User: The target is the sensor histidine kinase NatK-like C-terminal domain-containing protein from Oscillibacter sp.

Target sequence: MLSGNRVMDAVISLRMMEAKRSFIRFETKLVLPERIPLSDVIFASLVGNLLDNAVEACKKLPEEDREIQFEIRPWKQMLYIYCANSSDGAYQLGTRGVLLTTKQSSGHGIGVRRMREIVEQTGGTCQFEPEDKRFTVSIMIPLEENQA

Starting minibinder: DRRIRRFFAFLIRRVRRIARAGRRARRRRGYRHYLLLLAFFARDDDDDDDEVVRAARRVLDDVGVDPDSVYRR

Here is the predicted structure of the unmutated complex.
Amino acid sequence: MLSGNRVMDAVISLRMMEAKRSFIRFETKLVLPERIPLSDVIFASLVGNLLDNAVEACKKLPEEDREIQFEIRPWKQMLYIYCANSSDGAYQLGTRGVLLTTKQSSGHGIGVRRMREIVEQTGGTCQFEPEDKRFTVSIMIPLEENQA
Amino acid sequence: DRRIRRFFAFLIRRVRRIARAGRRARRRRGYRHYLLLLAFFARDDDDDDDEVVRAARRVLDDVGVDPDSVYRR
């Protein structure tokens, strides 16, 4: 049986190498449960896009300011995903103050809408914290079966 | 666990805002998800002294939700 850890390890390792080439300080802590309510492909896509957006945002900054903190772990009956990166503070907001994109003025990263859709299919939610020098994405996904 | 407590502190504030906005706001899809997550956070409590856990319990009580029953739809 293919473990989701192997796919996730590959996704994260590739981004860690890119971060190193771009002089980004990269902290990670990864603890995965045996099962999550997303396919391995969709979960890897979510994580990959989180990290791609973070790397692109960092690359707009001086090298000494580039940092990413990434954490996945189970907590109680939930899965917690955290990704915070250094930011230049240049965010795009919609007419109602809704964050239009997680990309920090560049790139083809996934939009806030698609990321939110993926997570909400599980009964979870995303929180986005755009700050002057830091951008944080926090995701909480329930691991207990929600009566279908 | 400061990151997770921060997450739920924000979620509590969002739930309170929706609850004050009335029944139409409370019918939105995300509101039920927020209540479910708060119930998981607040139930089965090893940490009764946690300020955020107590706030979660209070908001769930205020909106008439028993933490043990929300996840069982």
């Amino acid at each position: 049986m293919l473990s989701g850890n192997r796919v996730m390890d590959a996704v994260i390792s590739l981004r860690m190498m890119e971060a190193k080439r771009s002089f980004i300080r990269f902290e990670t802590k990864l603890v995965l449960p045996e099962r999550i309510p997303l396919s391995d492909v969709i979960f890897a896509s979510l994580v990959g896009n989180l990290l791609d957006n973070a790397v692109e945002a960092c690359k707009k900054l001086p090298e000494e300011d580039r940092e990413i903190q990434f954490e996945i772990r189970p907590w109680k009956q939930m899965l917690y995903i955290y990704c915070a990166n250094s930011s230049d503070g240049a965010y795009q907001l919609g007419t109602r103050g809704v964050l239009l994109t997680t990309k920090q003025s560049s790139g083809h990263g996934i939009g806030v809408r698609r990321m939110r859709e993926i997570v909400e299919q599980t009964g979870g939610t995303c929180q986005f914290e755009p700050e002057d020098k830091r951008f944080t994405v926090s995701i909480m996904i329930p691991l207990e079966e929600n009566q279908a | 666990d400061r990151r997770i407590r921060r997450f739920f502190a924000f979620l509590i504030r969002r739930v309170r805002r929706i609850a004050r906005a009335g029944r139409r706001a409370r019918r939105r899809r995300g509101y039920r998800h927020y209540l479910l997550l708060l119930a998981f956070f607040a139930r089965d409590d090893d940490d009764d002294d946690d300020e955020v856990v107590r706030a979660a319990r209070r908001v769930l009580d205020d909106v008439g939700v028993d933490p043990d029953s929300v996840y069982r739809r």

Advisor: All structures and binding effects discussed here come from computation rather than measurement.

User: What happens in the first trial, with F7N/R72K in the binder?

Advisor: Predicted affinity falls sharply, and no reliable bound arrangement emerges. The binder's F7, in helix 1, normally lies against target T125, Q127, S138 and M140, while its loop residue R72 only grazes the target. Losing the aromatic ring is the likelier cause, though the mutations are not separated.

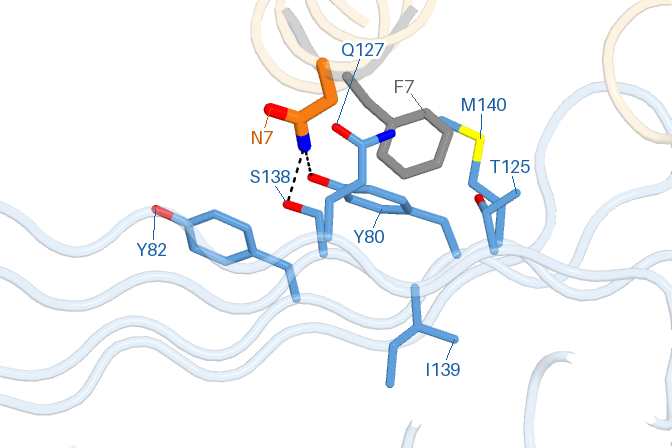
F7N, with the old side chain in gray, the new one in orange and target residues, including T125, Q127 and M140, in blue. Dashes in these pictures mark polar contacts in a single prediction; the discussion ignores those that don't recur across predictions.

User: How does D1N/L11S fare?

Advisor: It brings a steep fall in predicted affinity. The binder's D1 salt bridge with target R73 becomes a hydrogen bond. In helix 1, S11 hydrogen-bonds to target Q127, which leucine only brushed, but binder F8 loses target M78 and M140. Either mutation could be responsible.

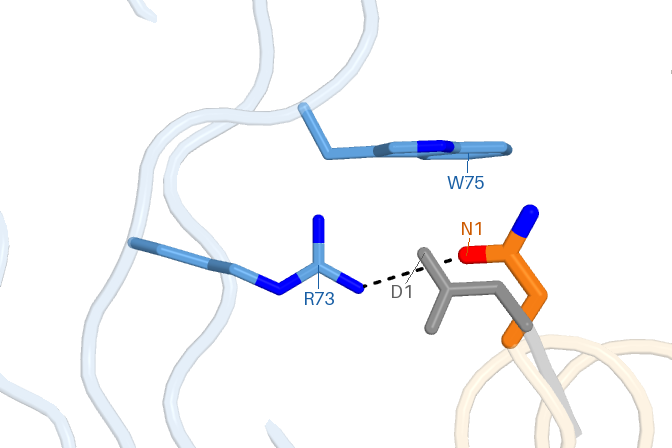
D1N beside target R73 and W75.

User: And R3P?

Advisor: Predicted affinity falls. The binder's R3 hydrogen-bonds to target Q69, forms a salt bridge with E71 and rests against Y80 and Y82. Proline keeps only faint contact with the tyrosines, probably because it lacks arginine's reach and charge.

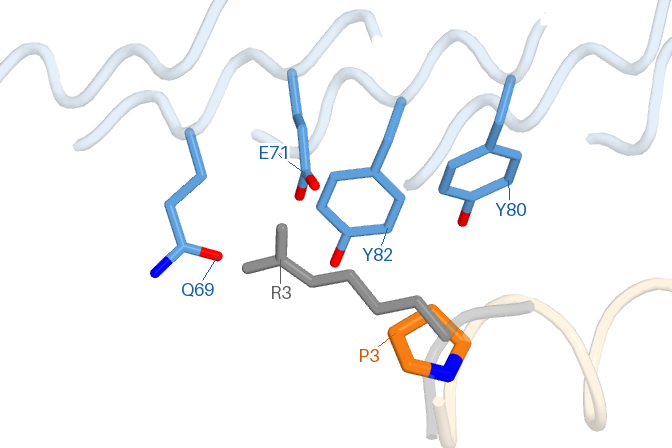
R3P with target Q69, E71, Y80 and Y82.

User: What about F7S/R43Q?

Advisor: Predicted affinity falls heavily, with no dependable placement of the binder. Serine removes the F7 ring, and glutamine removes the helix 3 charge that paired with target E144. The resemblance to F7N/R72K suggests the ring matters, without proving it.

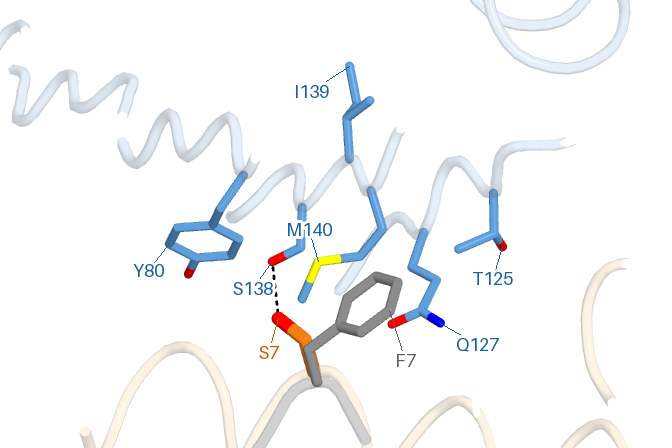
F7S facing target T125, Q127, S138 and M140.

User: Next is F7Y/Y34E.

Advisor: The fall in predicted affinity is large. The binder's Y7 keeps a ring in place and hydrogen-bonds to target T125. In helix 3, however, E34 scarcely reaches T125, where tyrosine sat snugly, and binder L37 and F40 lose target M78. The added hydroxyl or the swap of a ring for a charge could be the cause.

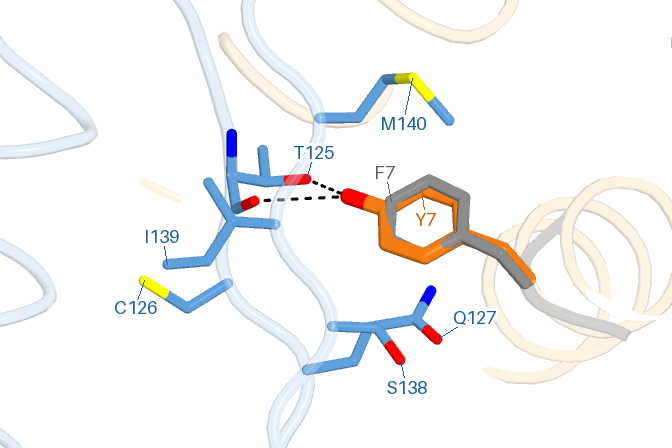
F7Y among target T125, Q127, S138 and M140.

User: What does L11F/D45E do?

Advisor: Predicted affinity falls far, and the complex cannot be modelled with confidence. The binder's L11 only skims target Q127, and its loop residue D45 has no lasting contact, so the contacts explain little. A bulky ring might disturb the binder's own packing.

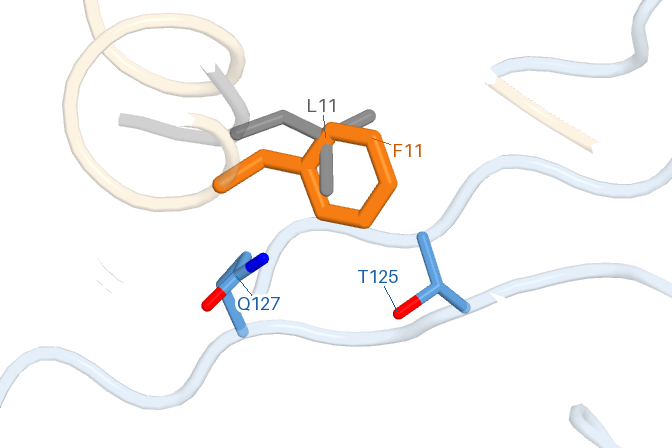
L11F near target T125 and Q127.

User: And R6A?

Advisor: Here predicted affinity falls. Alanine cannot make the salt bridge from helix 1 to target E129, and binder F10 also loses contact with that glutamate. The charge pair probably helps secure this part of the helix.

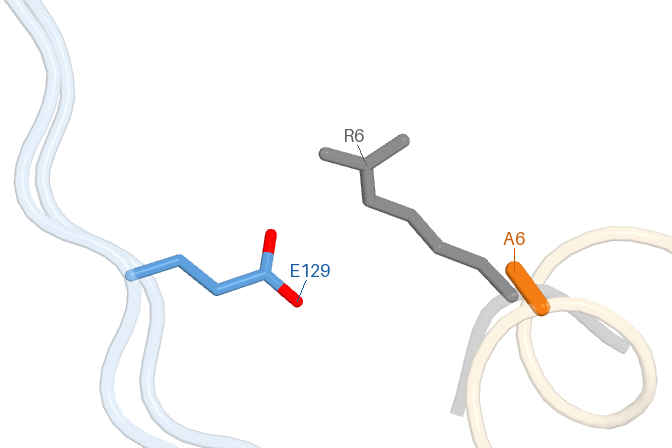
R6A opposite target E129.

User: How about Y34W/D44H?

Advisor: The pair makes predicted affinity fall. The binder's W34, although larger than tyrosine, hardly meets target T125, and binder L37 loses target M140. In the loop, H44 gains a hydrogen bond to target K76, where aspartate had no stable contact. Poorer helix 3 packing may outweigh that gain.

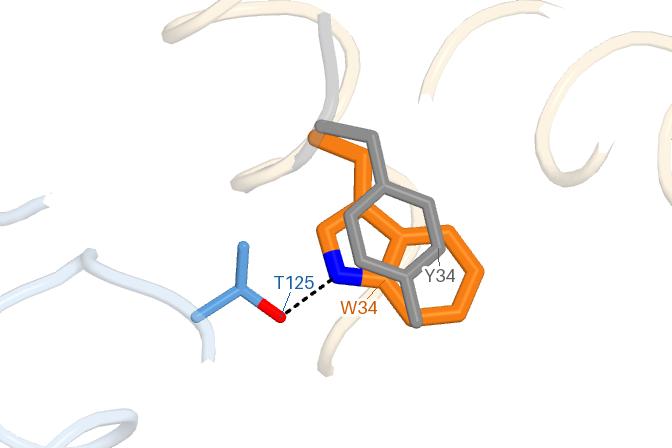
Y34W next to target T125.

User: What comes of F8W?

Advisor: Predicted affinity falls. This helix 1 position keeps target M78 and M140 and adds W75, but backbone hydrogen bonds from binder F7 to target Q127 and binder F41 to target K76 disappear. The larger ring may nudge both helices out of place.

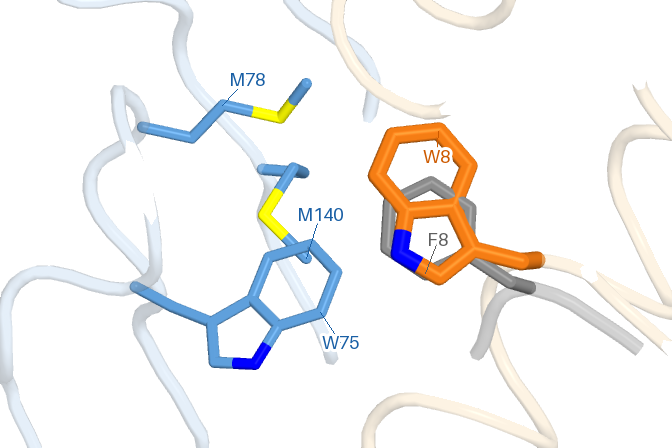
F8W with target W75, M78 and M140.

User: And R6Y/F41W?

Advisor: There is a sharp fall in predicted affinity. The binder's Y6 gives up the salt bridge to target E129. In helix 3, W41 still leans on target W75 but loses the backbone hydrogen bond to K76. Both losses may contribute, and the starting design remains the current lead.

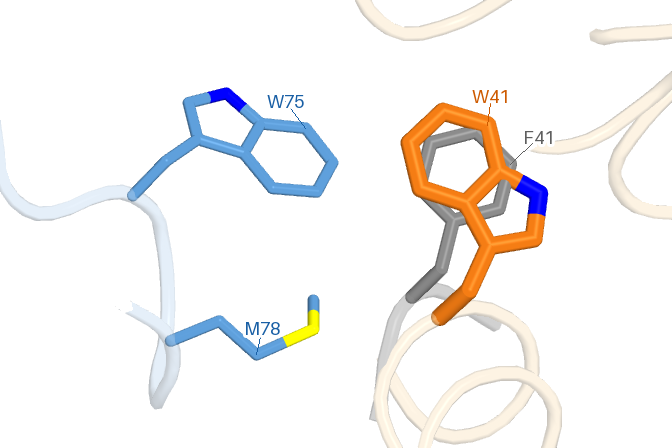
F41W beside target W75 and M78.

User: What happens with F10L?

Advisor: Predicted affinity rises, and this design becomes the current lead. Leucine contacts target Q127 and E129 just as phenylalanine did, while binder R6 settles more closely against E129. A smaller, helix-friendly side chain may suit this polar patch, though the contacts change little.

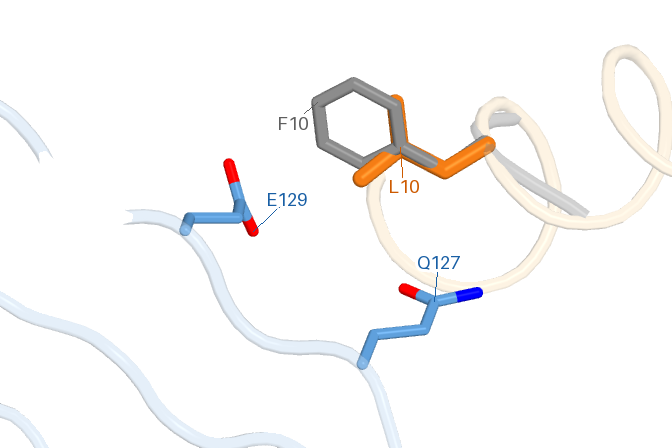
F10L against target Q127 and E129.

User: What does I4V/H33N do to that design?

Advisor: Predicted affinity rises, so both mutations join F10L in the current lead. The binder's V4 retains isoleucine's contacts with target W75 and Y80. In helix 3, N33 touches target G123, as histidine did, and adds hydrogen bonds to the backbone of E120 and G124. That good fit for an amide plausibly explains the gain, but neither mutation is tested alone.

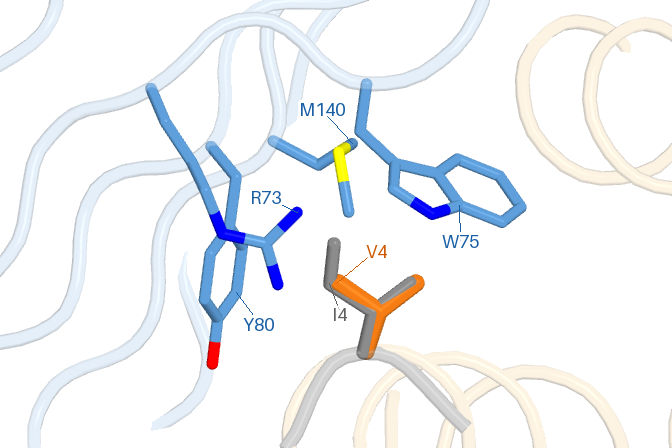
I4V near target W75 and Y80.

User: And L11K?

Advisor: Predicted affinity falls steeply. Where leucine only brushed target T125 and Q127, lysine lies against T125 and hydrogen-bonds to Q127 and the C126 backbone. Yet binder F7 loses its backbone hydrogen bond to Q127. Placing a charge beside the hydrophobic contacts may cost more than the new bonds return.

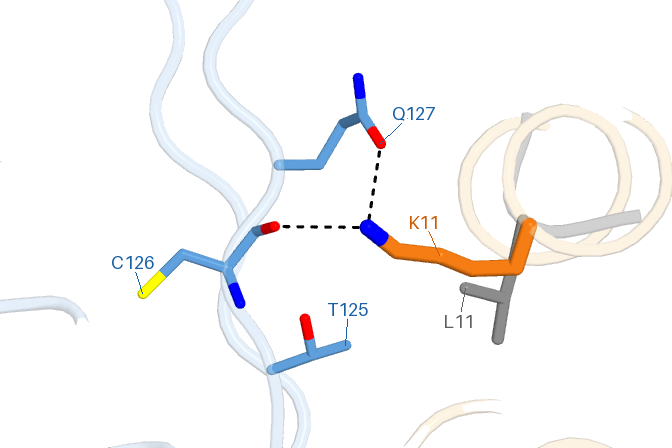
L11K with target T125, C126 and Q127.

User: How does G30R/D44L turn out?

Advisor: It produces a large fall in predicted affinity. In helix 3, where glycine made no lasting contact, R30 forms a salt bridge with target E120 but also approaches the positive R116. The binder's L44 largely lets go of target K76, which D44 touches in the current lead. Either change could matter.

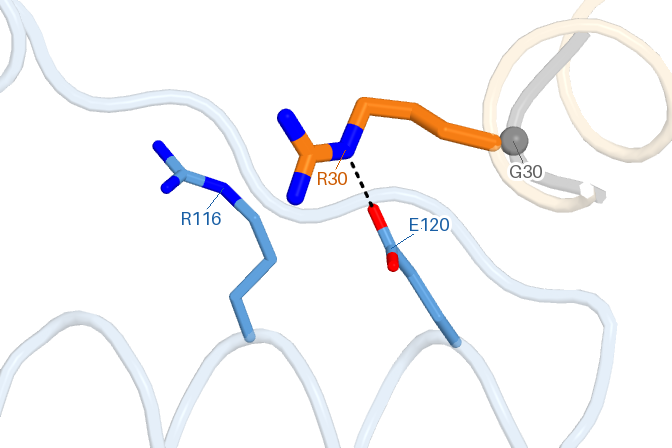
G30R near target R116 and E120.

User: What about L11A?

Advisor: Predicted affinity falls. Alanine only grazes target Q127, while binder F7 loses target T125 and binder L10 loses Q127. With every replacement tried here ending in a fall, alone or paired, leucine's size and hydrophobicity seem to support its neighbours.

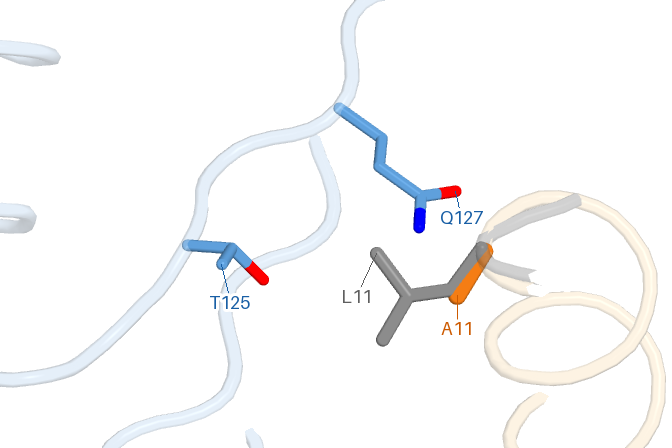
L11A near target T125 and Q127.

User: And G30R alone?

Advisor: Predicted affinity holds about steady, so the current lead stays. The binder's R30 again pairs with target E120, while binder F8 loses target W75. This suggests that the fall with G30R/D44L comes from D44L or the combination, perhaps because an acid suits target K76 better than leucine does.

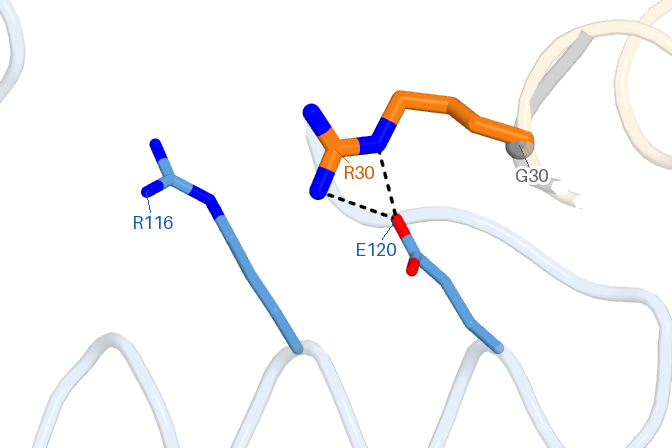
G30R with target R116 and E120.

User: Which design is best overall, and what does this target want?

Advisor: The best carries I4V/F10L/H33N and has a confidently modelled interface, with higher predicted affinity than the start.

Final sequence: DRRVRRFFALLIRRVRRIARAGRRARRRRGYRNYLLLLAFFARDDDDDDDEVVRAARRVLDDVGVDPDSVYRR

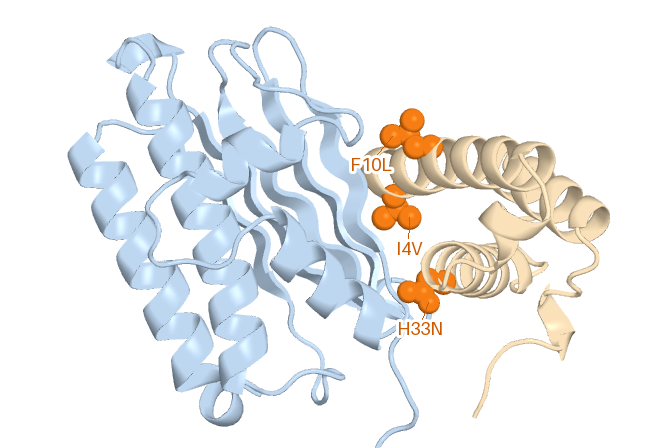
The final complex, with the target in pale blue, the binder in pale orange and the mutated side chains as orange spheres.

The predictions favor a hydrophobic centre built from binder helices 1 and 3. Phenylalanines at 7, 8, 40 and 41, with V4 and L37, cover target W75, M78, Y80, M140 and P142, while binder Y34 rests on target T125. Leucine suits binder positions 10 and 11.

Around that centre, they favor arginines at binder positions 3 and 6, facing target E71 and E129. Evidence from paired mutations also supports asparagine at 33 for the target backbone, and aspartates at 1 and 44 near target R73 and K76.

They argue against enlarging F8, removing either helix 1 arginine or replacing L11 and, less certainly, against altering F7, Y34 or F41. An added hydrogen bond or salt bridge does not ensure higher predicted affinity, especially when existing contacts loosen.